# Mutating a minibinder against a Roseburia cupin

The target is a cupin from Roseburia.

Target sequence: MSTLKNLPTEKAQPLDHLIDIREHQVVSMSLSNSDHVRMTMLAFADGEDVREEEYPGDTMYVLLDGEAYIYTKDQNYLLQKGETLMIPEGISHGVKGNGAFKLMQITVTG

Starting binder: GRITVEEYKKKNEKLQEIYKKVEEFKNKSPKLYEYYLKEYEELREEVKKDFQELVKYPENDGQLVFGYGN

Here is the predicted structure of the unmutated complex.
């Protein structure tokens, strides 16, 4: 049983082509089968966001398409396509777009 | 316990149905529009919270969708 899923195995593809932005929706697709590593692709329509929450481990974000902010109580971080940011475990944060966007989220639980 | 994917999908479908009522009455009945808009906003917050929980603790192999589009 593979620990990764929904990823191409026969032809390389741009990562952000694996998920589509859908109007008025947020779409998620899990890329992992692991108790310790959660990899998720997310696609947000314009105006959609996720509320500020804690996640069960250090969390890495990679912006795949569009433009978005990651925010905590104290700071906002603008991410443009190809940029990455890590939020340590215990720090609550949310994500808000500047328009529609696609995001990779990776949470590692020790 | 935690909401199942199947329970979540039913809640998101209900959200879509209520939104259809919001659109139906937007230009026909201010009273019914306001009623369904309030129902929509309350359910949307609940469904969004449930969606984020399933993103943190995924239970399915497919795509999960939040919202009222197709």
């Amino acid at each position: 049983m593979s620990t990764l899923k929904n990823l191409p195995t026969e032809k390389a593809q741009p990562l952000d082509h694996l998920i589509d932005i859908r109007e008025h929706q947020v779409v998620s697709m899990s890329l992992s089968n692991s108790d310790h590593v959660r990899m998720t692709m997310l696609a947000f329509a314009d105006g959609e966001d996720v509320r500020e929450e804690e996640y069960p481990g250090d969390t890495m974000y990679v912006l795949l398409d569009g433009e978005a902010y990651i925010y905590t109580k104290d700071q906002n971080y603008l991410l443009q396509k190809g940029e990455t940011l890590m939020i340590p475990e215990g720090i609550s944060h949310g994500v808000k777009g500047n328009g529609a966007f696609k995001l990779m989220q990776i949470t590692v639980t020790g | 316990g935690r909401i199942t994917v199947e329970e979540y999908k039913k809640k998101n479908e209900k959200l879509q149905e209520i939104y259809k009522k919001v659109e139906e009455f937007k230009n026909k009945s201010p009273k019914l529009y306001e009623y369904y808009l309030k129902e929509y906003e309350e359910l949307r917050e609940e469904v969004k919270k449930d969606f984020q929980e399933l993103v943190k603790y995924p239970e399915n192999d497919g795509q999960l969708v939040f919202g009222y589009g197709n």

All structures and binding outcomes here are computational predictions, and none has been measured.

## V55Y/G62V/G69H

Binder V55, on helix 2, rests against target L42. In the loops, G62 grazes target S28 and M29, and the G69 backbone hydrogen-bonds to target Q25. When V55Y/G62V/G69H is applied, contact with the target should weaken.

The new tyrosine hydrogen-bonds to target T40 and Q105, but V62 hardly engages and H69 has no stable contact. The binder also shifts, taking its F51 off target V26 and S28. Any of the three mutations could be responsible, and the starting design remains the running best.

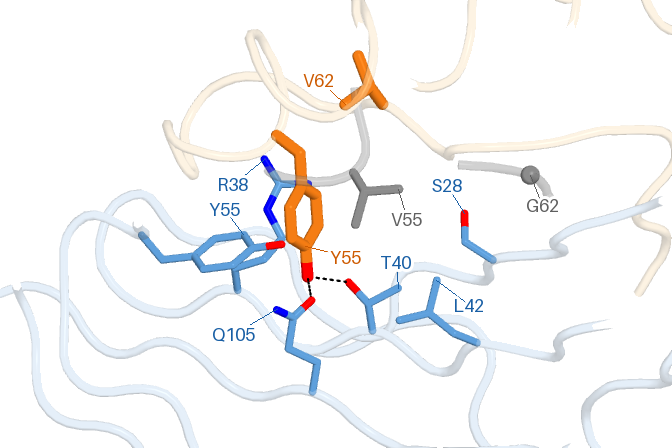
V55Y and G62V near target S28, R38, T40, L42, Y55 and Q105, with old side chains gray, new ones orange and target residues blue. Throughout, dashed lines are the polar contacts of just the one model drawn; the text follows the consensus of the predictions, so the two can differ.

## V55Y/D61Y

The same change to V55, the binder's contact with target L42, now comes with one at loop residue D61, which forms a salt bridge with target K5 and a backbone hydrogen bond to N6. As far as binding the target goes, V55Y/D61Y is predicted to be beneficial.

Binder Y55 lies against target T40, L42, Y55 and Q105. Binder Y61 gives up the salt bridge but covers target S28, M29 and S30, and hydrogen-bonds to S28 and R38. Tyrosine, with a broad ring and a polar tip, probably suits this partly polar strand surface. Both mutations carry forward and share the credit.

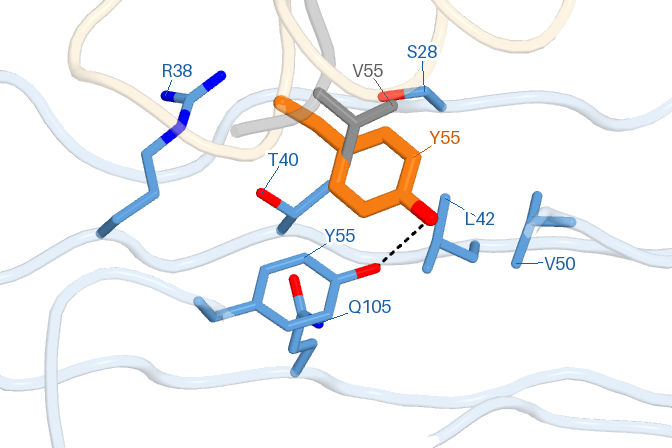
V55Y with target S28, R38, T40, L42, V50, Y55 and Q105.

## Q52W/Y61D

Binder Q52, on helix 2, touches target V50 and R51 and hydrogen-bonds to the R51 backbone and target Y55. Binder Y61 covers target S28 through S30. Against the target, the Q52W/Y61D variant is predicted to perform far worse than the running best.

W52 reaches a hydrophobic patch made of target V26, L42, F44 and V50, while D61 recovers the K5 salt bridge. Losing the ring at 61 may outweigh those gains, although the glutamine's hydrogen bonds are gone too. Neither change is kept.

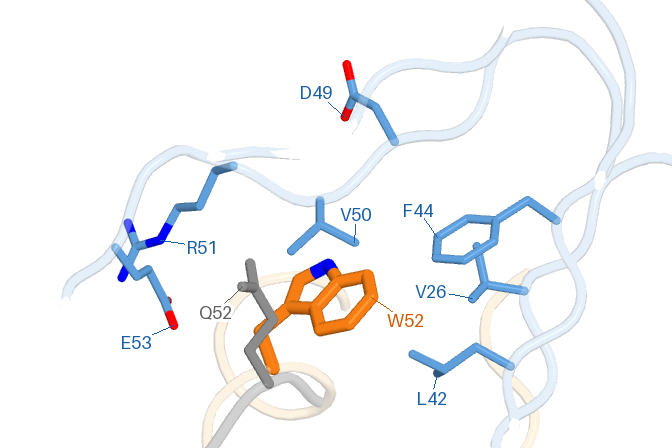
Q52W with target V26, L42, F44, D49, V50, R51 and E53.

## Q63W/F66I

Both positions lie on the binder's strand. Q63 sits against target V27 and M29, and F66 pairs backbone to backbone with target V26 while also packing against it. Q63W/F66I is expected to leave the design a much weaker binder, so it is dropped.

The prediction finds no reliable placement for this variant. Tryptophan may crowd the paired strands, or isoleucine may replace the phenyl ring poorly, but there are no contacts to check either idea against.

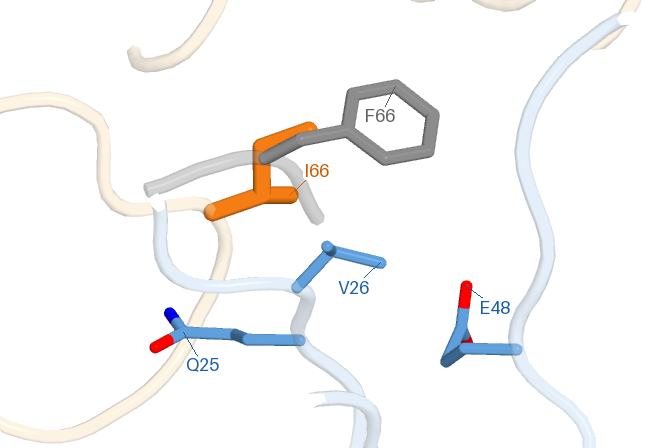
F66I laid onto the earlier design's pose, beside target Q25, V26 and E48.

## Q16I/K56Y

Binder Q16, on helix 1, only brushes target Q25. K56, on helix 2, forms a salt bridge with target E53, hydrogen-bonds to the E54 backbone and touches target Y55 and P56. When Q16I/K56Y is applied, contact with the target should weaken sharply.

I16 makes no lasting contact. Y56 lies against target R38, Y55, P56 and T107, but cannot replace the charge pair. This acidic target loop plausibly prefers lysine, though the effect of Q16I isn't separated out. The running best stands.

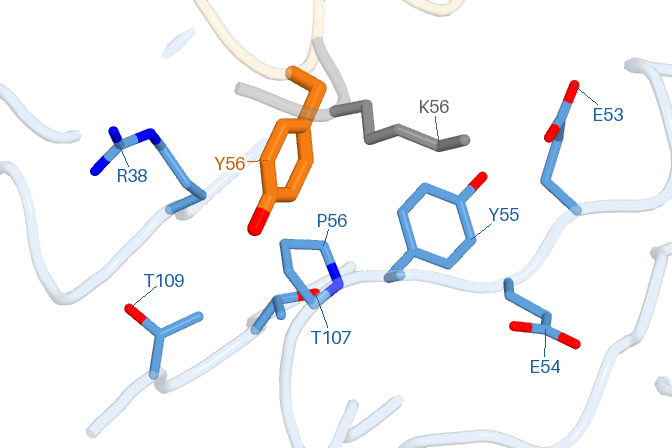
K56Y with target R38, E53, E54, Y55, P56, T107 and T109.

## Q52W/Y55V

Binder Q52 contacts target V50, R51 and Y55, while binder Y55 spreads over target T40, L42, Y55 and Q105. For binding, Q52W/Y55V is predicted to be detrimental, and it is set aside.

W52 again finds target L42, F44 and V50, but V55 scarcely reaches S28, T40 and Q105. Valine is probably too short to fill the space the tyrosine occupied. Both tryptophan variants so far also remove a tyrosine, so W52 can't yet be judged.

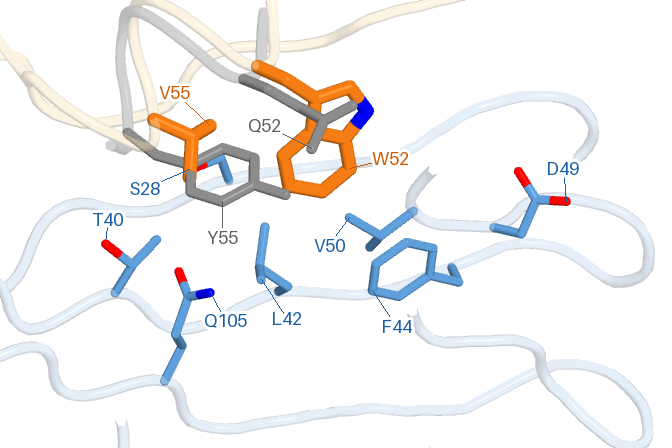
Q52W and Y55V with target S28, T40, L42, F44, D49, V50 and Q105.

## L54T/G67D

Binder L54, on helix 2, hydrogen-bonds through its backbone to target R38. G67, just past the binder's strand, lightly touches target H24 and Q25. The L54T/G67D variant is predicted to perform far worse than the running best and is discarded.

No dependable bound arrangement emerges. Threonine is a poorer helix former than leucine, and aspartate adds bulk and charge where there was no side chain, but both explanations are guesses.

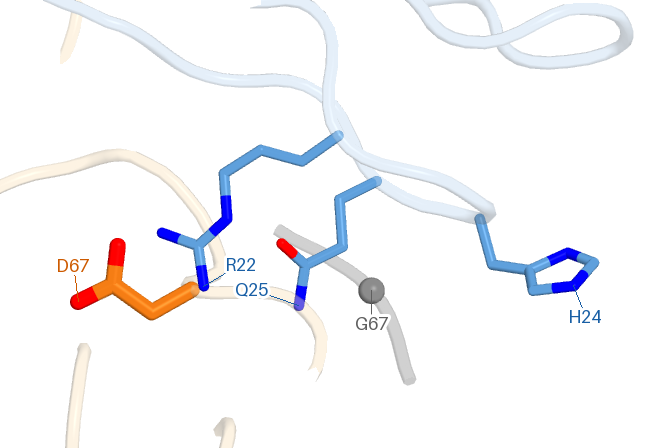
G67D superimposed on the earlier design's pose, near target R22, H24 and Q25.

## Y61D/Q63P

Binder Y61 covers target S28 through S30 and hydrogen-bonds to S28 and R38. Nearby, Q63 leans on target V27 and M29. Y61D/Q63P should leave the design a weaker binder.

D61 regains the K5 salt bridge, and P63 only skims target V27 through M29. Proline generally fits strands badly, so it may contribute. Still, this is the second predicted loss involving Y61D, which suggests that the ring is worth more than the charge pair. Y61 and Q63 stay.

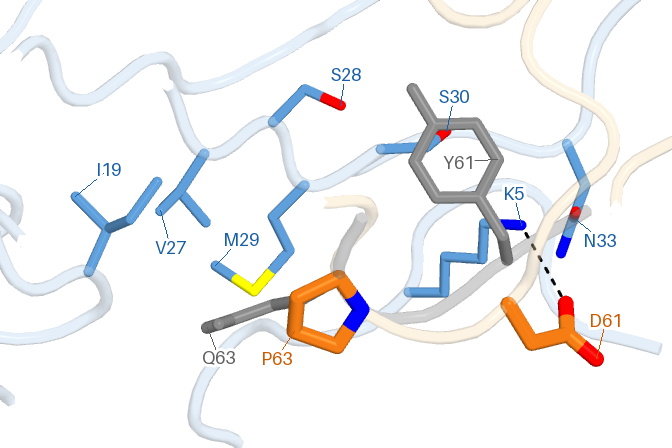
Y61D and Q63P with target K5, I19, V27, S28, M29, S30 and N33.

## L54F/Y57E

Binder L54 and loop residue Y57 both hydrogen-bond to target R38 through their backbones, and Y57 also rests on target P56. With L54F/Y57E applied, contact with the target should weaken greatly.

F54 has no consistent target contact, and E57 barely meets R38 despite their opposite charges. Binder Y61 also loses its hydrogen bonds to target N6 and R38, hinting that the binder's loop has been disturbed. The pair is not retained.

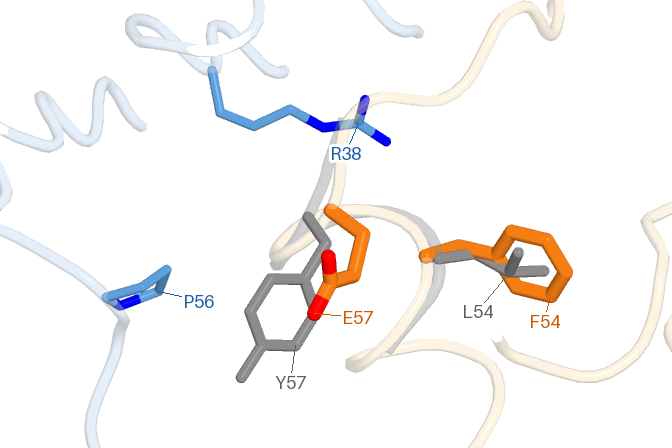
Y57E and L54F beside target R38 and P56.

## F51L/G69Q

Binder F51, on helix 2, sits against target V26, S28 and V50. G69, in the tail, makes only glancing contact with target E23 through Q25. As far as predicted binding goes, F51L/G69Q is strongly detrimental.

The variant has no credible docked position. Leucine may underfill the space beside target V26, although the glutamine could also be at fault. The running best is unchanged.

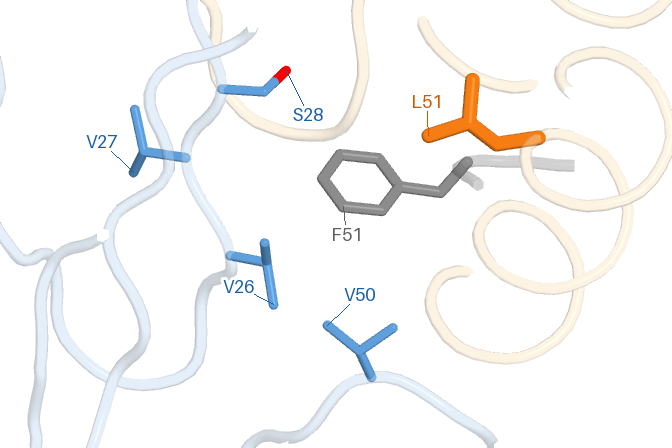
F51L with target V26, V27, S28 and V50.

## Q52W/Y68R

Binder Q52 still contacts target V50, R51 and Y55. In the tail, Y68 packs against target H24 and hydrogen-bonds to it. Against the target, Q52W/Y68R is predicted to perform better than the running best.

W52 settles onto target V26, L42, F44 and V50, and binder Y55 gains hydrogen bonds to target T40 and Q105. R68 keeps both kinds of contact with H24. Covering the hydrophobic patch likely pays off now that the tyrosines at 55 and 61 are both present, but arginine may contribute too. Both mutations carry forward.

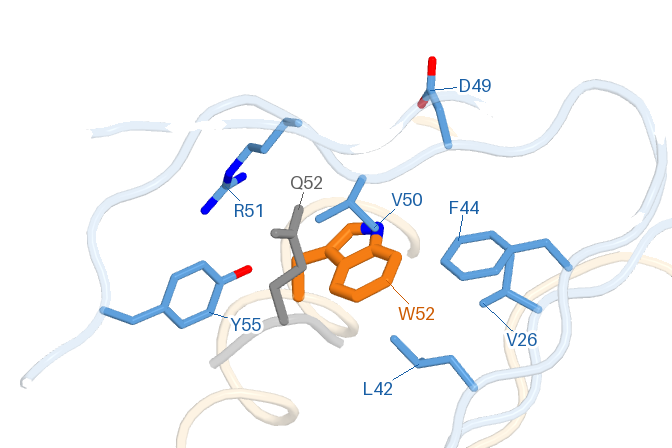
Q52W with target V26, L42, F44, D49, V50, R51 and Y55.

## Q16E/Q63I/N70S

Binder Q16 and the terminal N70 are marginal contacts, near target Q25 and E23 respectively. On the strand, Q63 now touches target V27. Q16E/Q63I/N70S is expected to make the design a stronger binder.

I63 packs against target M29, and the binder's G67 backbone gains a hydrogen bond to target Q25. Neither E16 nor S70 holds a target contact. Isoleucine favors strands and suits a methionine neighbor, making it a plausible contributor, though it isn't tested alone. All three join the running best.

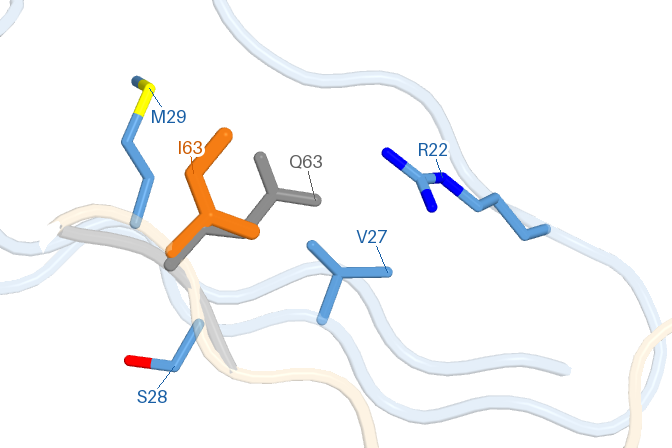
Q63I with target R22, V27, S28 and M29.

## W52F/R68Y

Binder W52 spans target V26, L42, F44 and V50, while R68 engages target H24 and bonds through its backbone to Q25. When W52F/R68Y is applied, contact with the target should weaken considerably.

F52 retains only V50, and Y68 is left with a backbone hydrogen bond to H24. Phenylalanine appears too small to span the patch, though the change at 68 may add to the loss. W52 and R68 remain.

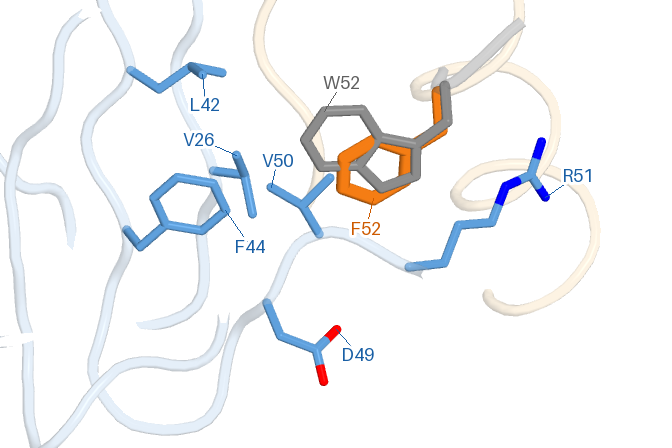
W52F with target V26, L42, F44, D49, V50 and R51.

## E59V/G62L/L64F

In the binder's loop, E59 lies along target N33 through D35 and forms a salt bridge with R38, while the G62 backbone bonds to target N6 and S30. Strand residue L64 pairs with target S28. For binding, E59V/G62L/L64F is predicted to be highly detrimental.

The backbone pairing with S30 and S28 survives, but V59 loses its hold on the target, L62 loses N6, and binder P58 comes off S30. The missing salt bridge and a distorted loop are both reasonable suspects. None of the three is kept.

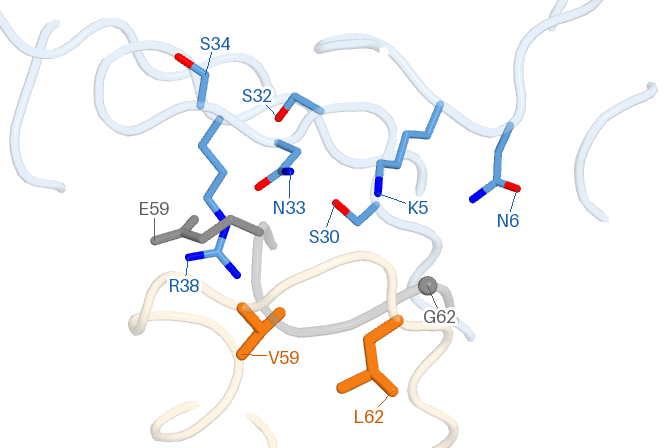
E59V and G62L with target K5, N6, S30, S32, N33, S34 and R38.

## K48R/G62L/G67H

Binder K48, on helix 2, forms a salt bridge with target D49. G62 and G67 flank the binder's strand, with backbone bonds from G62 to target N6 and S30 and from G67 to Q25. The K48R/G62L/G67H variant is predicted to perform far worse than the running best and is rejected.

Its position on the target can't be modelled with confidence. Arginine preserves the charge, so suspicion falls more on replacing the glycines, which may provide needed flexibility or clearance.

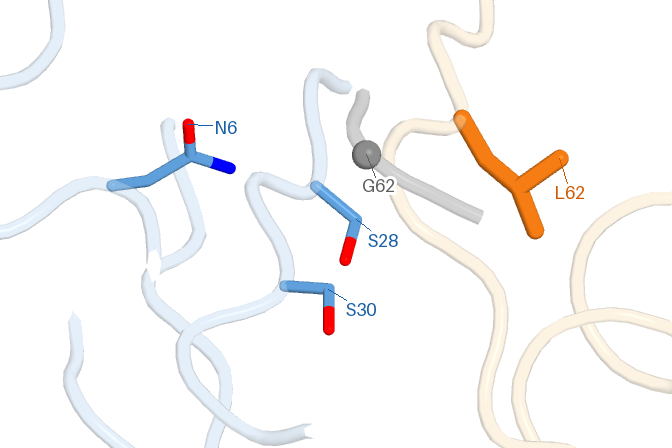
G62L placed on the earlier design's pose, next to target N6, S28 and S30.

## K31E/E59I/R68F

Binder K31, on helix 2, has no regular target contact. E59 pairs with target R38, and R68 holds target H24 and Q25. K31E/E59I/R68F should leave the design a much weaker binder, so the running best is retained.

E31 and I59 make no steady contact, and F68 only grazes target E23 through Q25. Both hydrophobic replacements at 59 forfeit the salt bridge, which suggests a preference for glutamate, although neither is tested alone.

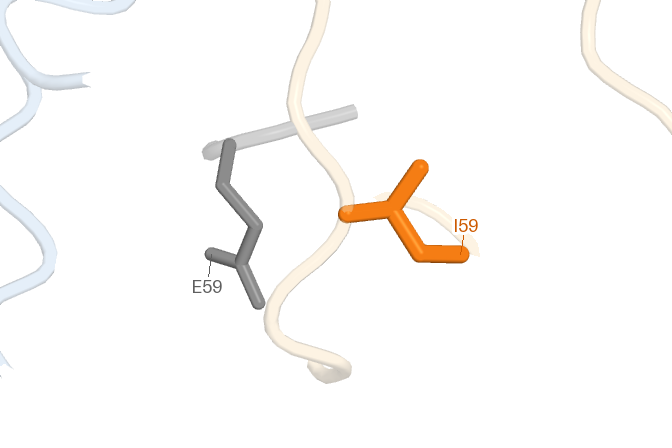
E59I, with the old binder laid onto the new pose and no target residue close enough to draw.

## The final design and what the target wants

The overall best carries Q16E/Q52W/Y55V's opposite at 55, namely V55Y, alongside D61Y/Q63I/Y68R/N70S. Its interface is confidently modelled, and it is predicted to bind far better than the starting design.

Final sequence: GRITVEEYKKKNEKLEEIYKKVEEFKNKSPKLYEYYLKEYEELREEVKKDFWELYKYPENYGILVFGRGS

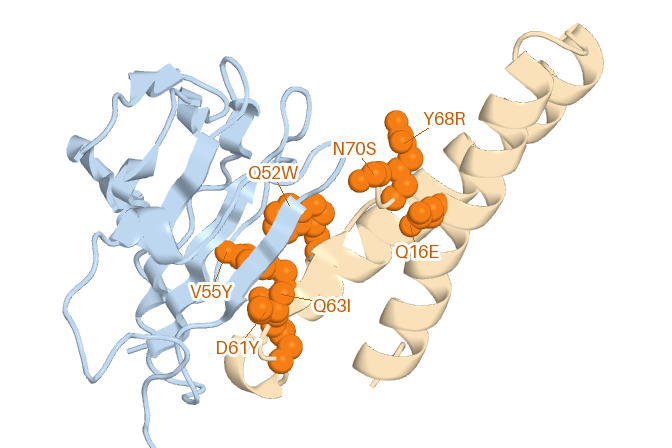
The final complex, with the target pale blue, the binder pale orange and side chains that differ from the start as orange spheres.

The predictions favor a binder whose residues 62 to 66 pair backbone to backbone with target V26, S28 and S30, with hydrophobic side chains at 63, 65 and 66. Beside that strand, they favor aromatics: F51 on target V26, W52 across V26, L42, F44 and V50, Y55 bonding to T40 and Q105, and Y61 over S28 and S30.

Around the rim, the favored design matches charges, pairing binder R44, K48, K56 and E59 with target E48, D49, E53 and R38 respectively, while R68 holds target H24.

The predictions argue against shrinking the aromatics, removing the charge at 56 or 59, replacing L54, or adding side chains at glycines 62, 67 and 69. Every variant combines mutations, so these preferences at individual positions remain inferences.